Student: The binder covers a strand edge and the neighbouring helices of a nuclear transport factor 2 family protein from Chitinophagaceae.

The target is: MSNQPNEARIEQDLNELIQYLVGFCADLIEKYGEFFPVGAYLDVSGGLVPLGVYEGNEQPESAAVIAQYQKVFGKLVAQGSATAWAIAWDARVTGENYPEGTDAVVLDTWHGLAKRQVQYTFPYHLEEGIATFPDNWWGVYTDEENIQ

The starting minibinder is: MILIFYLDKDKNADKFRFTFLITNNGKPYILFVNVRVIKSDDGEDRFLAVEISIDGSDKDYEFFVEVDDDPDDYLEKILKAAIEVVEEQ

Co-folded model of the target and the binder:
Amino acid sequence: MSNQPNEARIEQDLNELIQYLVGFCADLIEKYGEFFPVGAYLDVSGGLVPLGVYEGNEQPESAAVIAQYQKVFGKLVAQGSATAWAIAWDARVTGENYPEGTDAVVLDTWHGLAKRQVQYTFPYHLEEGIATFPDNWWGVYTDEENIQ
Amino acid sequence: MILIFYLDKDKNADKFRFTFLITNNGKPYILFVNVRVIKSDDGEDRFLAVEISIDGSDKDYEFFVEVDDDPDDYLEKILKAAIEVVEEQ
């Protein structure tokens, strides 16, 4: 009961990040068939800011890009510049409804007011240049508490 | 390197912001980038006013560049400006 205003704010903020990043990923999937990890954060006024990474002539692995996003977001949070963030990447996943696996957009999310953080998984399939996302997405807690 | 943005598709958008992590000679720089879109009175020419600051620095950098009405050209010009700032460090 006492956390209902925070829950509504957390949901609103995360939905904004998710809608932005999943929409971006859908466009990349339709255009290129895949994508490297993408990220964004919300600033203290609720403005959404995409984060880009450039490392010269190297093509880094997705795991390295995700780690760089996490490092930057950690610094922005510590500075009081970011109140929430998300990182999205392309993965092949299994789940209860997908024992043989499915392509998915996977998002790590973080919110400063949340006690537990969530990873979301949005299965998709690409047919004739069109990416479709079934309504059977899911979220799992990452077992981290917000210490700040 | 891949720098991927999802530019706002609202045709009236005239401002947007990015944060970049750019590594040069093994040193990482976090850049805060503010962009204004400026269109000529007749709509024939389009420019970006790009303002860049580096996290931890009080110096600002400004660029004024002509662009096509094409998100890829926006991104190319913005990234070029950001790289130039980092290379001058």

How are changes judged?

Tutor: Every structure and binding verdict here comes from computation, not experiment. Each round is compared with the baseline, the best design so far. Changed residues are the binder's, and the partners they touch are the target's.

Student: What about p.Phe20Val + p.Leu21Ala, in the first strand? Phe20 touches Gly52; Leu21 contacts Val53, Gln68 and Val72.

Tutor: Predicted affinity increases, making this the baseline. Ala21 keeps the backbone hydrogen bonds to Gly52 and Tyr54, while Val20 only grazes the target. Smaller side chains may let the strands settle together.

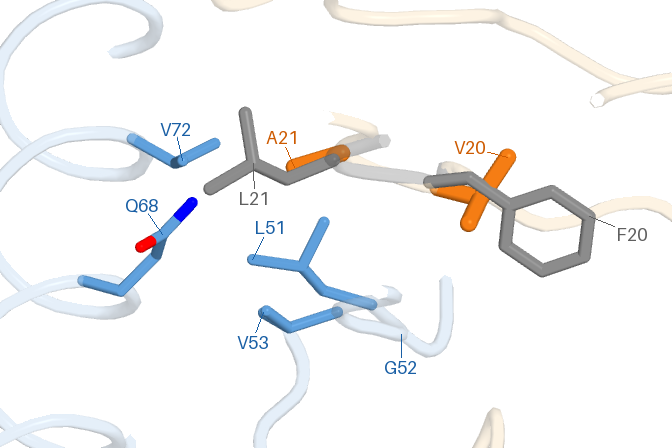
Changes p.Phe20Val + p.Leu21Ala near target Gly52 and Val53, with old side chains gray, new ones orange and target residues blue. The close-ups each come from a single predicted structure, whose polar contacts are dashed; some don't hold up in repeat predictions, and the text doesn't count them.

Student: And p.Ile2Arg + p.Ile4Arg + p.Tyr6Phe + p.Asp55Lys? These loop residues touch Val53 faintly, Phe24, Asp27 and Lys75, respectively.

Tutor: That is predicted to be damaging. Phe6 cannot hydrogen-bond to Asp27, and Lys55 loses the salt bridge to Lys75; either could matter.

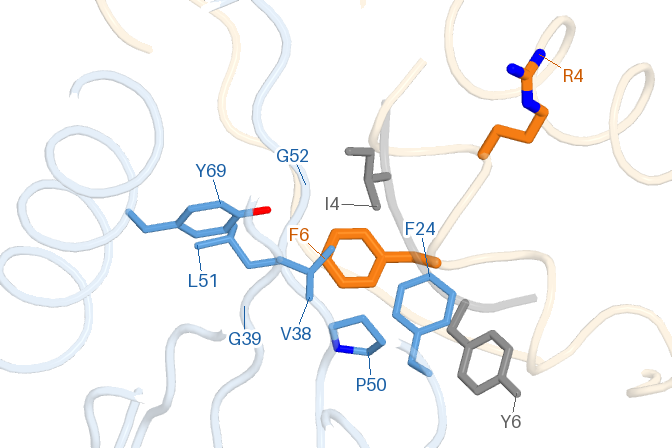
Changes p.Ile4Arg + p.Tyr6Phe with target Phe24, Val38 and Pro50.

Student: Take p.Ile4Arg + p.Ser57Gly. Ile4 lies against Phe24 and Phe36; loop residue Ser57 has no steady partner.

Tutor: The pair is predicted to be tolerated, and the baseline stays. Arg4 finds Tyr32, perhaps replacing the lost aromatic contacts.

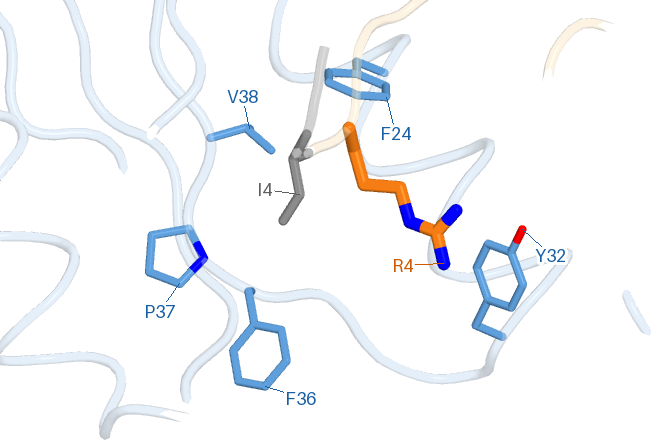
Change p.Ile4Arg with target Phe24, Tyr32 and Phe36.

Student: How about p.Ile4Arg + p.Tyr6Phe + p.Arg17Lys + p.Phe32Pro? Besides those loop contacts, the strands offer Arg17 to Asp43 and Phe32 to Leu76.

Tutor: Predicted affinity holds steady, so nothing carries forward. Lys17 keeps the salt bridge and Pro32 loses contact. The binder shifts, and its Phe5 meets Leu28 and Tyr32, possibly compensating.

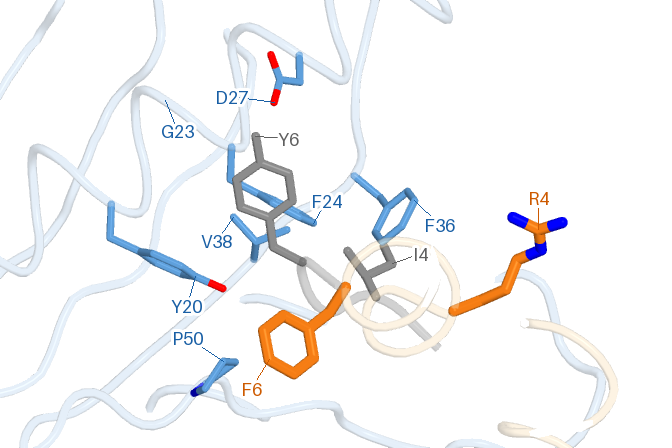
Changes p.Ile4Arg + p.Tyr6Phe with target Phe24, Asp27 and Pro50.

Student: Consider p.Ile2Arg + p.Ile4Arg + p.Tyr6Asn + p.Phe18Val. The loop contacts are as before, and strand residue Phe18 touches Pro50.

Tutor: This is predicted to be advantageous and becomes the baseline. Arg4 lies against Phe24, Leu28 and Tyr32, Asn6 hydrogen-bonds to Tyr20 through backbone, and Val18 retains Pro50. Both arginines also appear in a losing round, so context seems important.

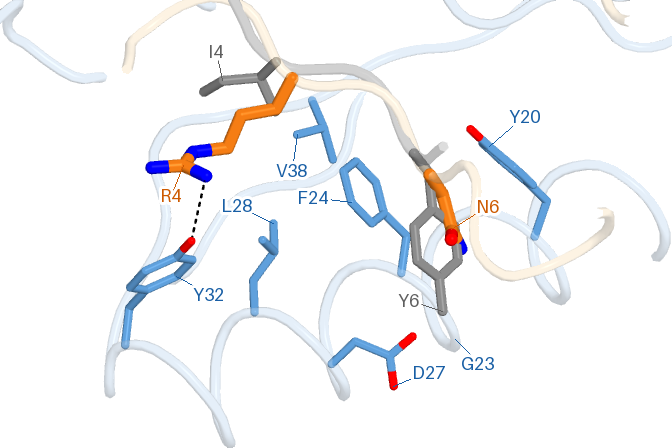
Changes p.Ile4Arg + p.Tyr6Asn with target Tyr20, Phe24, Leu28 and Tyr32.

Student: What of p.Asn6Leu + p.Ile30Tyr? Asn6 touches Tyr20 and Phe24; Ile30, in the second strand, meets Val72, Lys75 and Leu76.

Tutor: Predicted affinity decreases sharply, and the binder cannot be placed reliably. Tyrosine might crowd the target helix, but no contacts are available to test that.

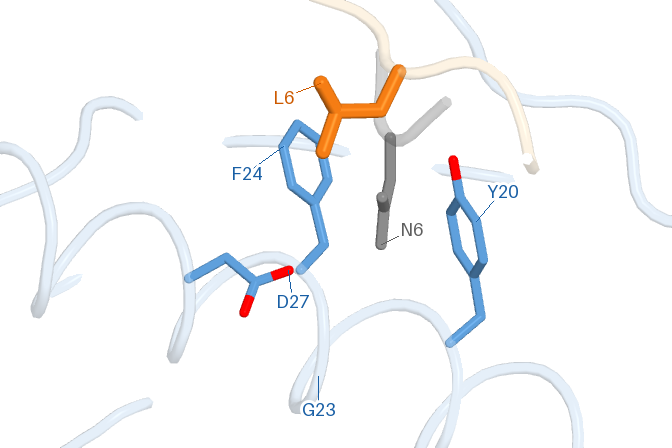
Change p.Asn6Leu with target Tyr20, Phe24 and Asp27.

Student: And p.Asp8Leu + p.Leu75Ser? Loop residue Asp8 sits near the like-charged Asp27; the binder's helical Leu75 has no steady contact.

Tutor: Predicted affinity increases, and both changes join the baseline. Leu8 only brushes the target and Ser75 stays clear, but the binder shifts: its Arg4 gains Phe36, a hydrogen bond to Val53's backbone and a salt bridge with Glu55. Relieving charge repulsion plausibly helps.

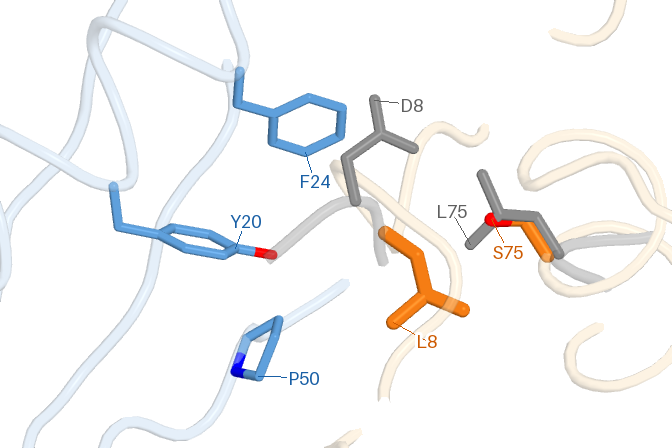
Changes p.Asp8Leu + p.Leu75Ser with target Tyr20, Phe24 and Pro50, the old binder overlaid on the new pose.

Student: Take p.Leu7Met + p.Ala21Ser + p.Phe32Tyr + p.Leu79Ala. Loop residue Leu7 touches Pro50 and Leu51, Ala21 Val53 and Val72, Phe32 Leu76, and helical Leu79 Tyr54.

Tutor: Together they are predicted to be damaging. Ser21 and Tyr32 add hydrogen bonds to Gln68 and Gln79, which may not repay the nonpolar contacts lost at binder positions 7, 21 and 79.

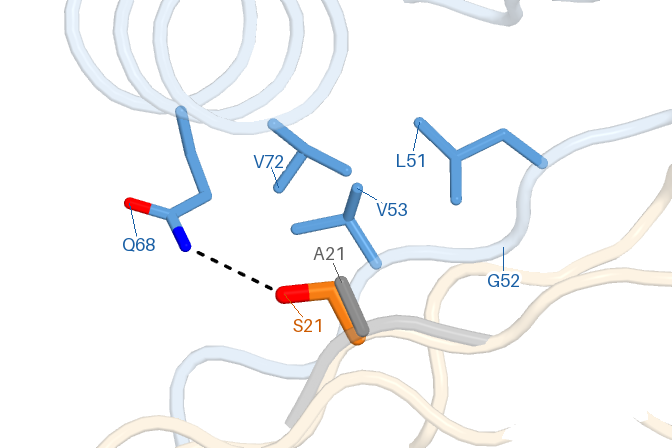
Change p.Ala21Ser with target Val53, Gln68 and Val72.

Student: What about p.Arg4Val + p.Lys9Met + p.Thr23Arg + p.Phe32Leu? Arg4 pairs with Glu55, loop residue Lys9 with Asp27, and Thr23's backbone with Tyr54; Phe32 touches Leu76.

Tutor: Predicted affinity decreases. Both salt bridges vanish, Leu32 loses contact, and Arg23 approaches the positive Lys71. Poorer charge matching is a likely contributor.

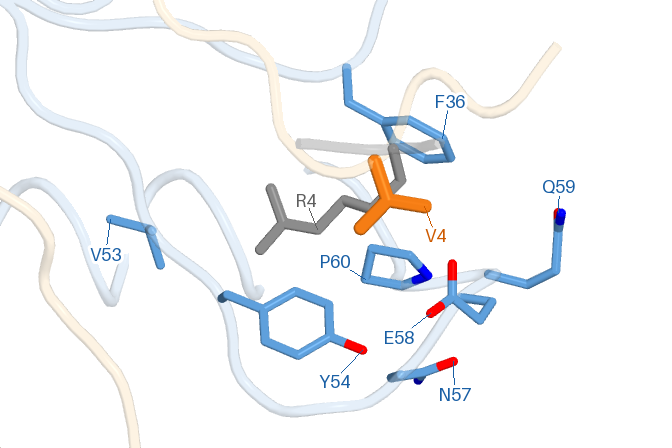
Change p.Arg4Val with target Phe36, Glu58 and Pro60.

Student: And p.Leu7Phe + p.Val20Phe? Leu7 rests on Pro50 and Leu51, while Val20 skims Leu51 and Gly52.

Tutor: These are predicted to be damaging. Phe20 touches Gly52, but Phe7 retains only Pro50, and binder Arg4 loses its bonds to Val53 and Glu55. Added bulk may displace the loop.

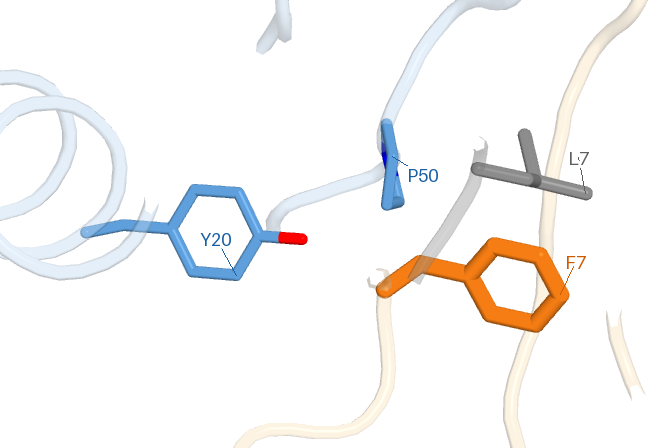
Change p.Leu7Phe with target Tyr20 and Pro50, the old binder overlaid on the new pose.

Student: Consider p.Arg4Pro + p.Phe5Pro + p.Asn6Tyr + p.Leu8Asp. Arg4 grips Glu55, Phe5 covers Gly52 to Tyr54, Asn6 touches Phe24 and Leu28, and Leu8 brushes Phe24.

Tutor: Predicted affinity decreases. The binder shifts; Pro4 touches Phe24 and Tyr6 grazes Tyr20, while Pro5 and Asp8 find no partner. Adjacent prolines probably restrict the loop's shape.

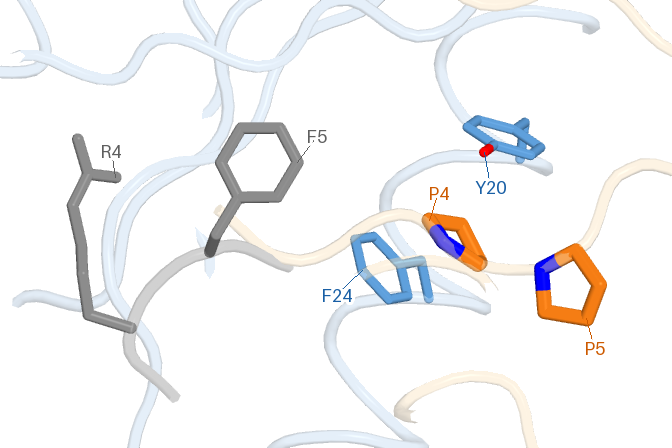
Changes p.Arg4Pro + p.Phe5Pro with target Tyr20 and Phe24, the old binder overlaid on the new pose.

Student: How about p.Phe5Trp + p.Leu7Phe + p.Thr19Asp + p.Asp55Tyr? Phe5 and Leu7 line the target strand, Thr19 touches Tyr41 and Leu51, and Asp55 hydrogen-bonds to Gln79.

Tutor: This is predicted to be severely damaging. Asp19 and Tyr55 keep their hydrogen bonds, but Asp19 and Phe7 lose Leu51, and Trp5 retains only Gly52. A charge against the strand may be costly, though no change is isolated.

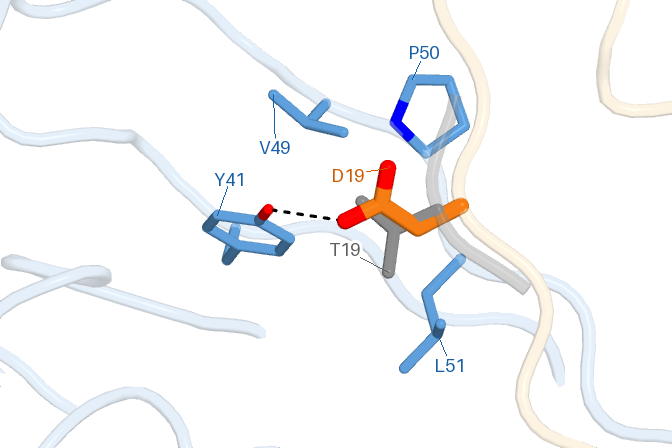
Change p.Thr19Asp with target Tyr41, Val49 and Leu51.

Student: And p.Leu7Tyr + p.Val20Asn, where Leu7 meets Pro50 and Leu51 and Val20 makes only glancing contact?

Tutor: Predicted affinity decreases steeply. The binder shifts, Tyr7 disengages, and binder Arg4 loses Glu55. Asn20 still grazes the target, but asparagine generally suits strands less than valine.

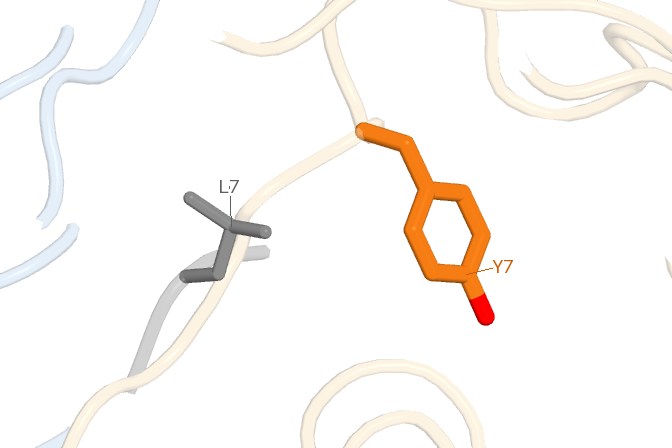
Change p.Leu7Tyr, with the old binder overlaid on the new pose.

Student: What of p.Leu7Pro + p.Leu79Phe? Leu7 has those same partners, and Leu79 touches Tyr54.

Tutor: The combination is predicted to be damaging. Phe79 adds Gly52, but Pro7 loses contact and the shifted binder gives up Glu55. The loop may rely on leucine as an anchor.

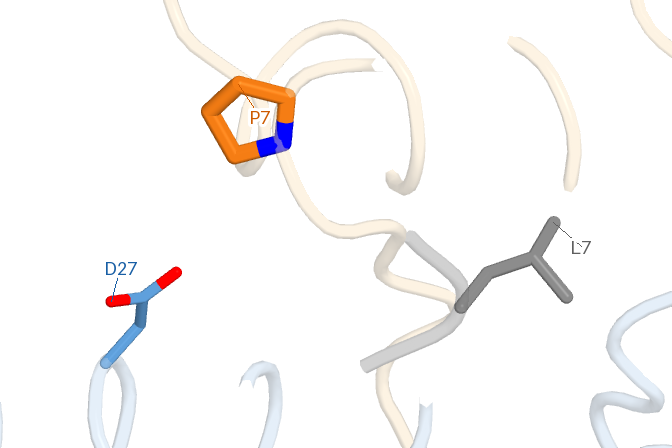
Change p.Leu7Pro with target Asp27, the old binder overlaid on the new pose.

Student: Take p.Lys9Gln + p.Asp55Ser. Lys9 lies along Tyr20, Gly23 and Phe24 and pairs with Asp27; Asp55 bonds to Gln79.

Tutor: They are predicted to be tolerated, leaving the baseline unchanged. Gln9 hydrogen-bonds to Asp27 and Gly23's backbone, and Ser55 keeps Gln79, so neutral polar groups apparently suffice.

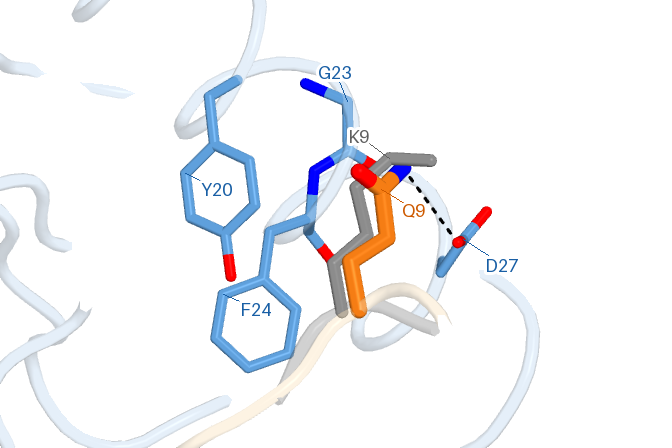
Change p.Lys9Gln with target Tyr20, Gly23, Phe24 and Asp27.

Student: And p.Leu8Pro + p.Pro28Ser? Leu8 brushes Tyr20, Phe24 and Pro50; Pro28, in the second strand, has no steady partner.

Tutor: Predicted affinity decreases. Ser28 grazes Gln68, Pro8 disengages, and binder Phe5 loses Val53 and Tyr54, suggesting a distorted loop.

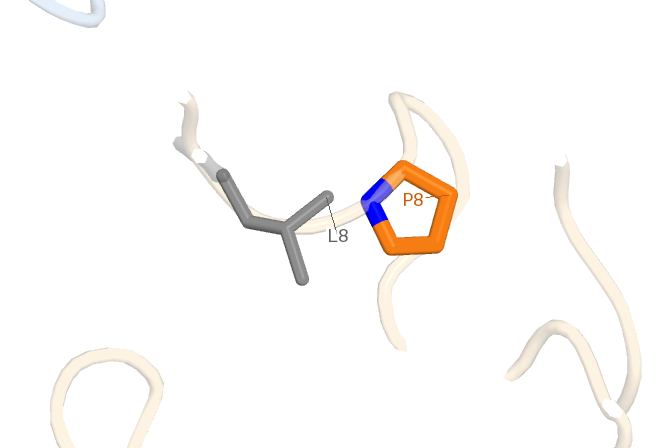
Change p.Leu8Pro, with the old binder overlaid on the new pose.

Student: Which design is best overall?

Tutor: The baseline from round seven, which also carries the changes of rounds one and five. Its predicted affinity is far above the start's, with a confidently modelled interface.

Its sequence is: MRLRFNLLKDKNADKFRVTVAITNNGKPYILFVNVRVIKSDDGEDRFLAVEISIDGSDKDYEFFVEVDDDPDDYSEKILKAAIEVVEEQ

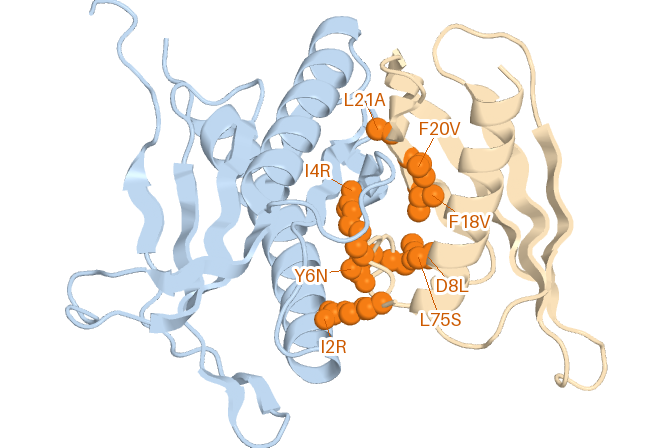
The final complex, with the target pale blue, the binder pale orange and changed side chains as orange spheres.

Student: What does this target want from a binder?

Tutor: The predictions favor backbone pairing of binder Thr19, Ala21 and Thr23 with target Pro50, Gly52 and Tyr54, with compact side chains at binder positions 18 to 21. Nonpolar binder residues flank this: Phe5 and Leu7 along the strand, Ile30 and Phe32 against the helix bearing Leu76, and Leu79 and Ile83 against Tyr54. They also favor arginine at binder position 4 for Glu55, a positive charge at 17 for Asp43, and a hydrogen-bond donor at 9 for Asp27.

Since changes come in groups, the cautions are inferences: avoid prolines in the binder's opening loop, replacing its Leu7, acidic residues at its positions 8 and 19, and tyrosine at 30.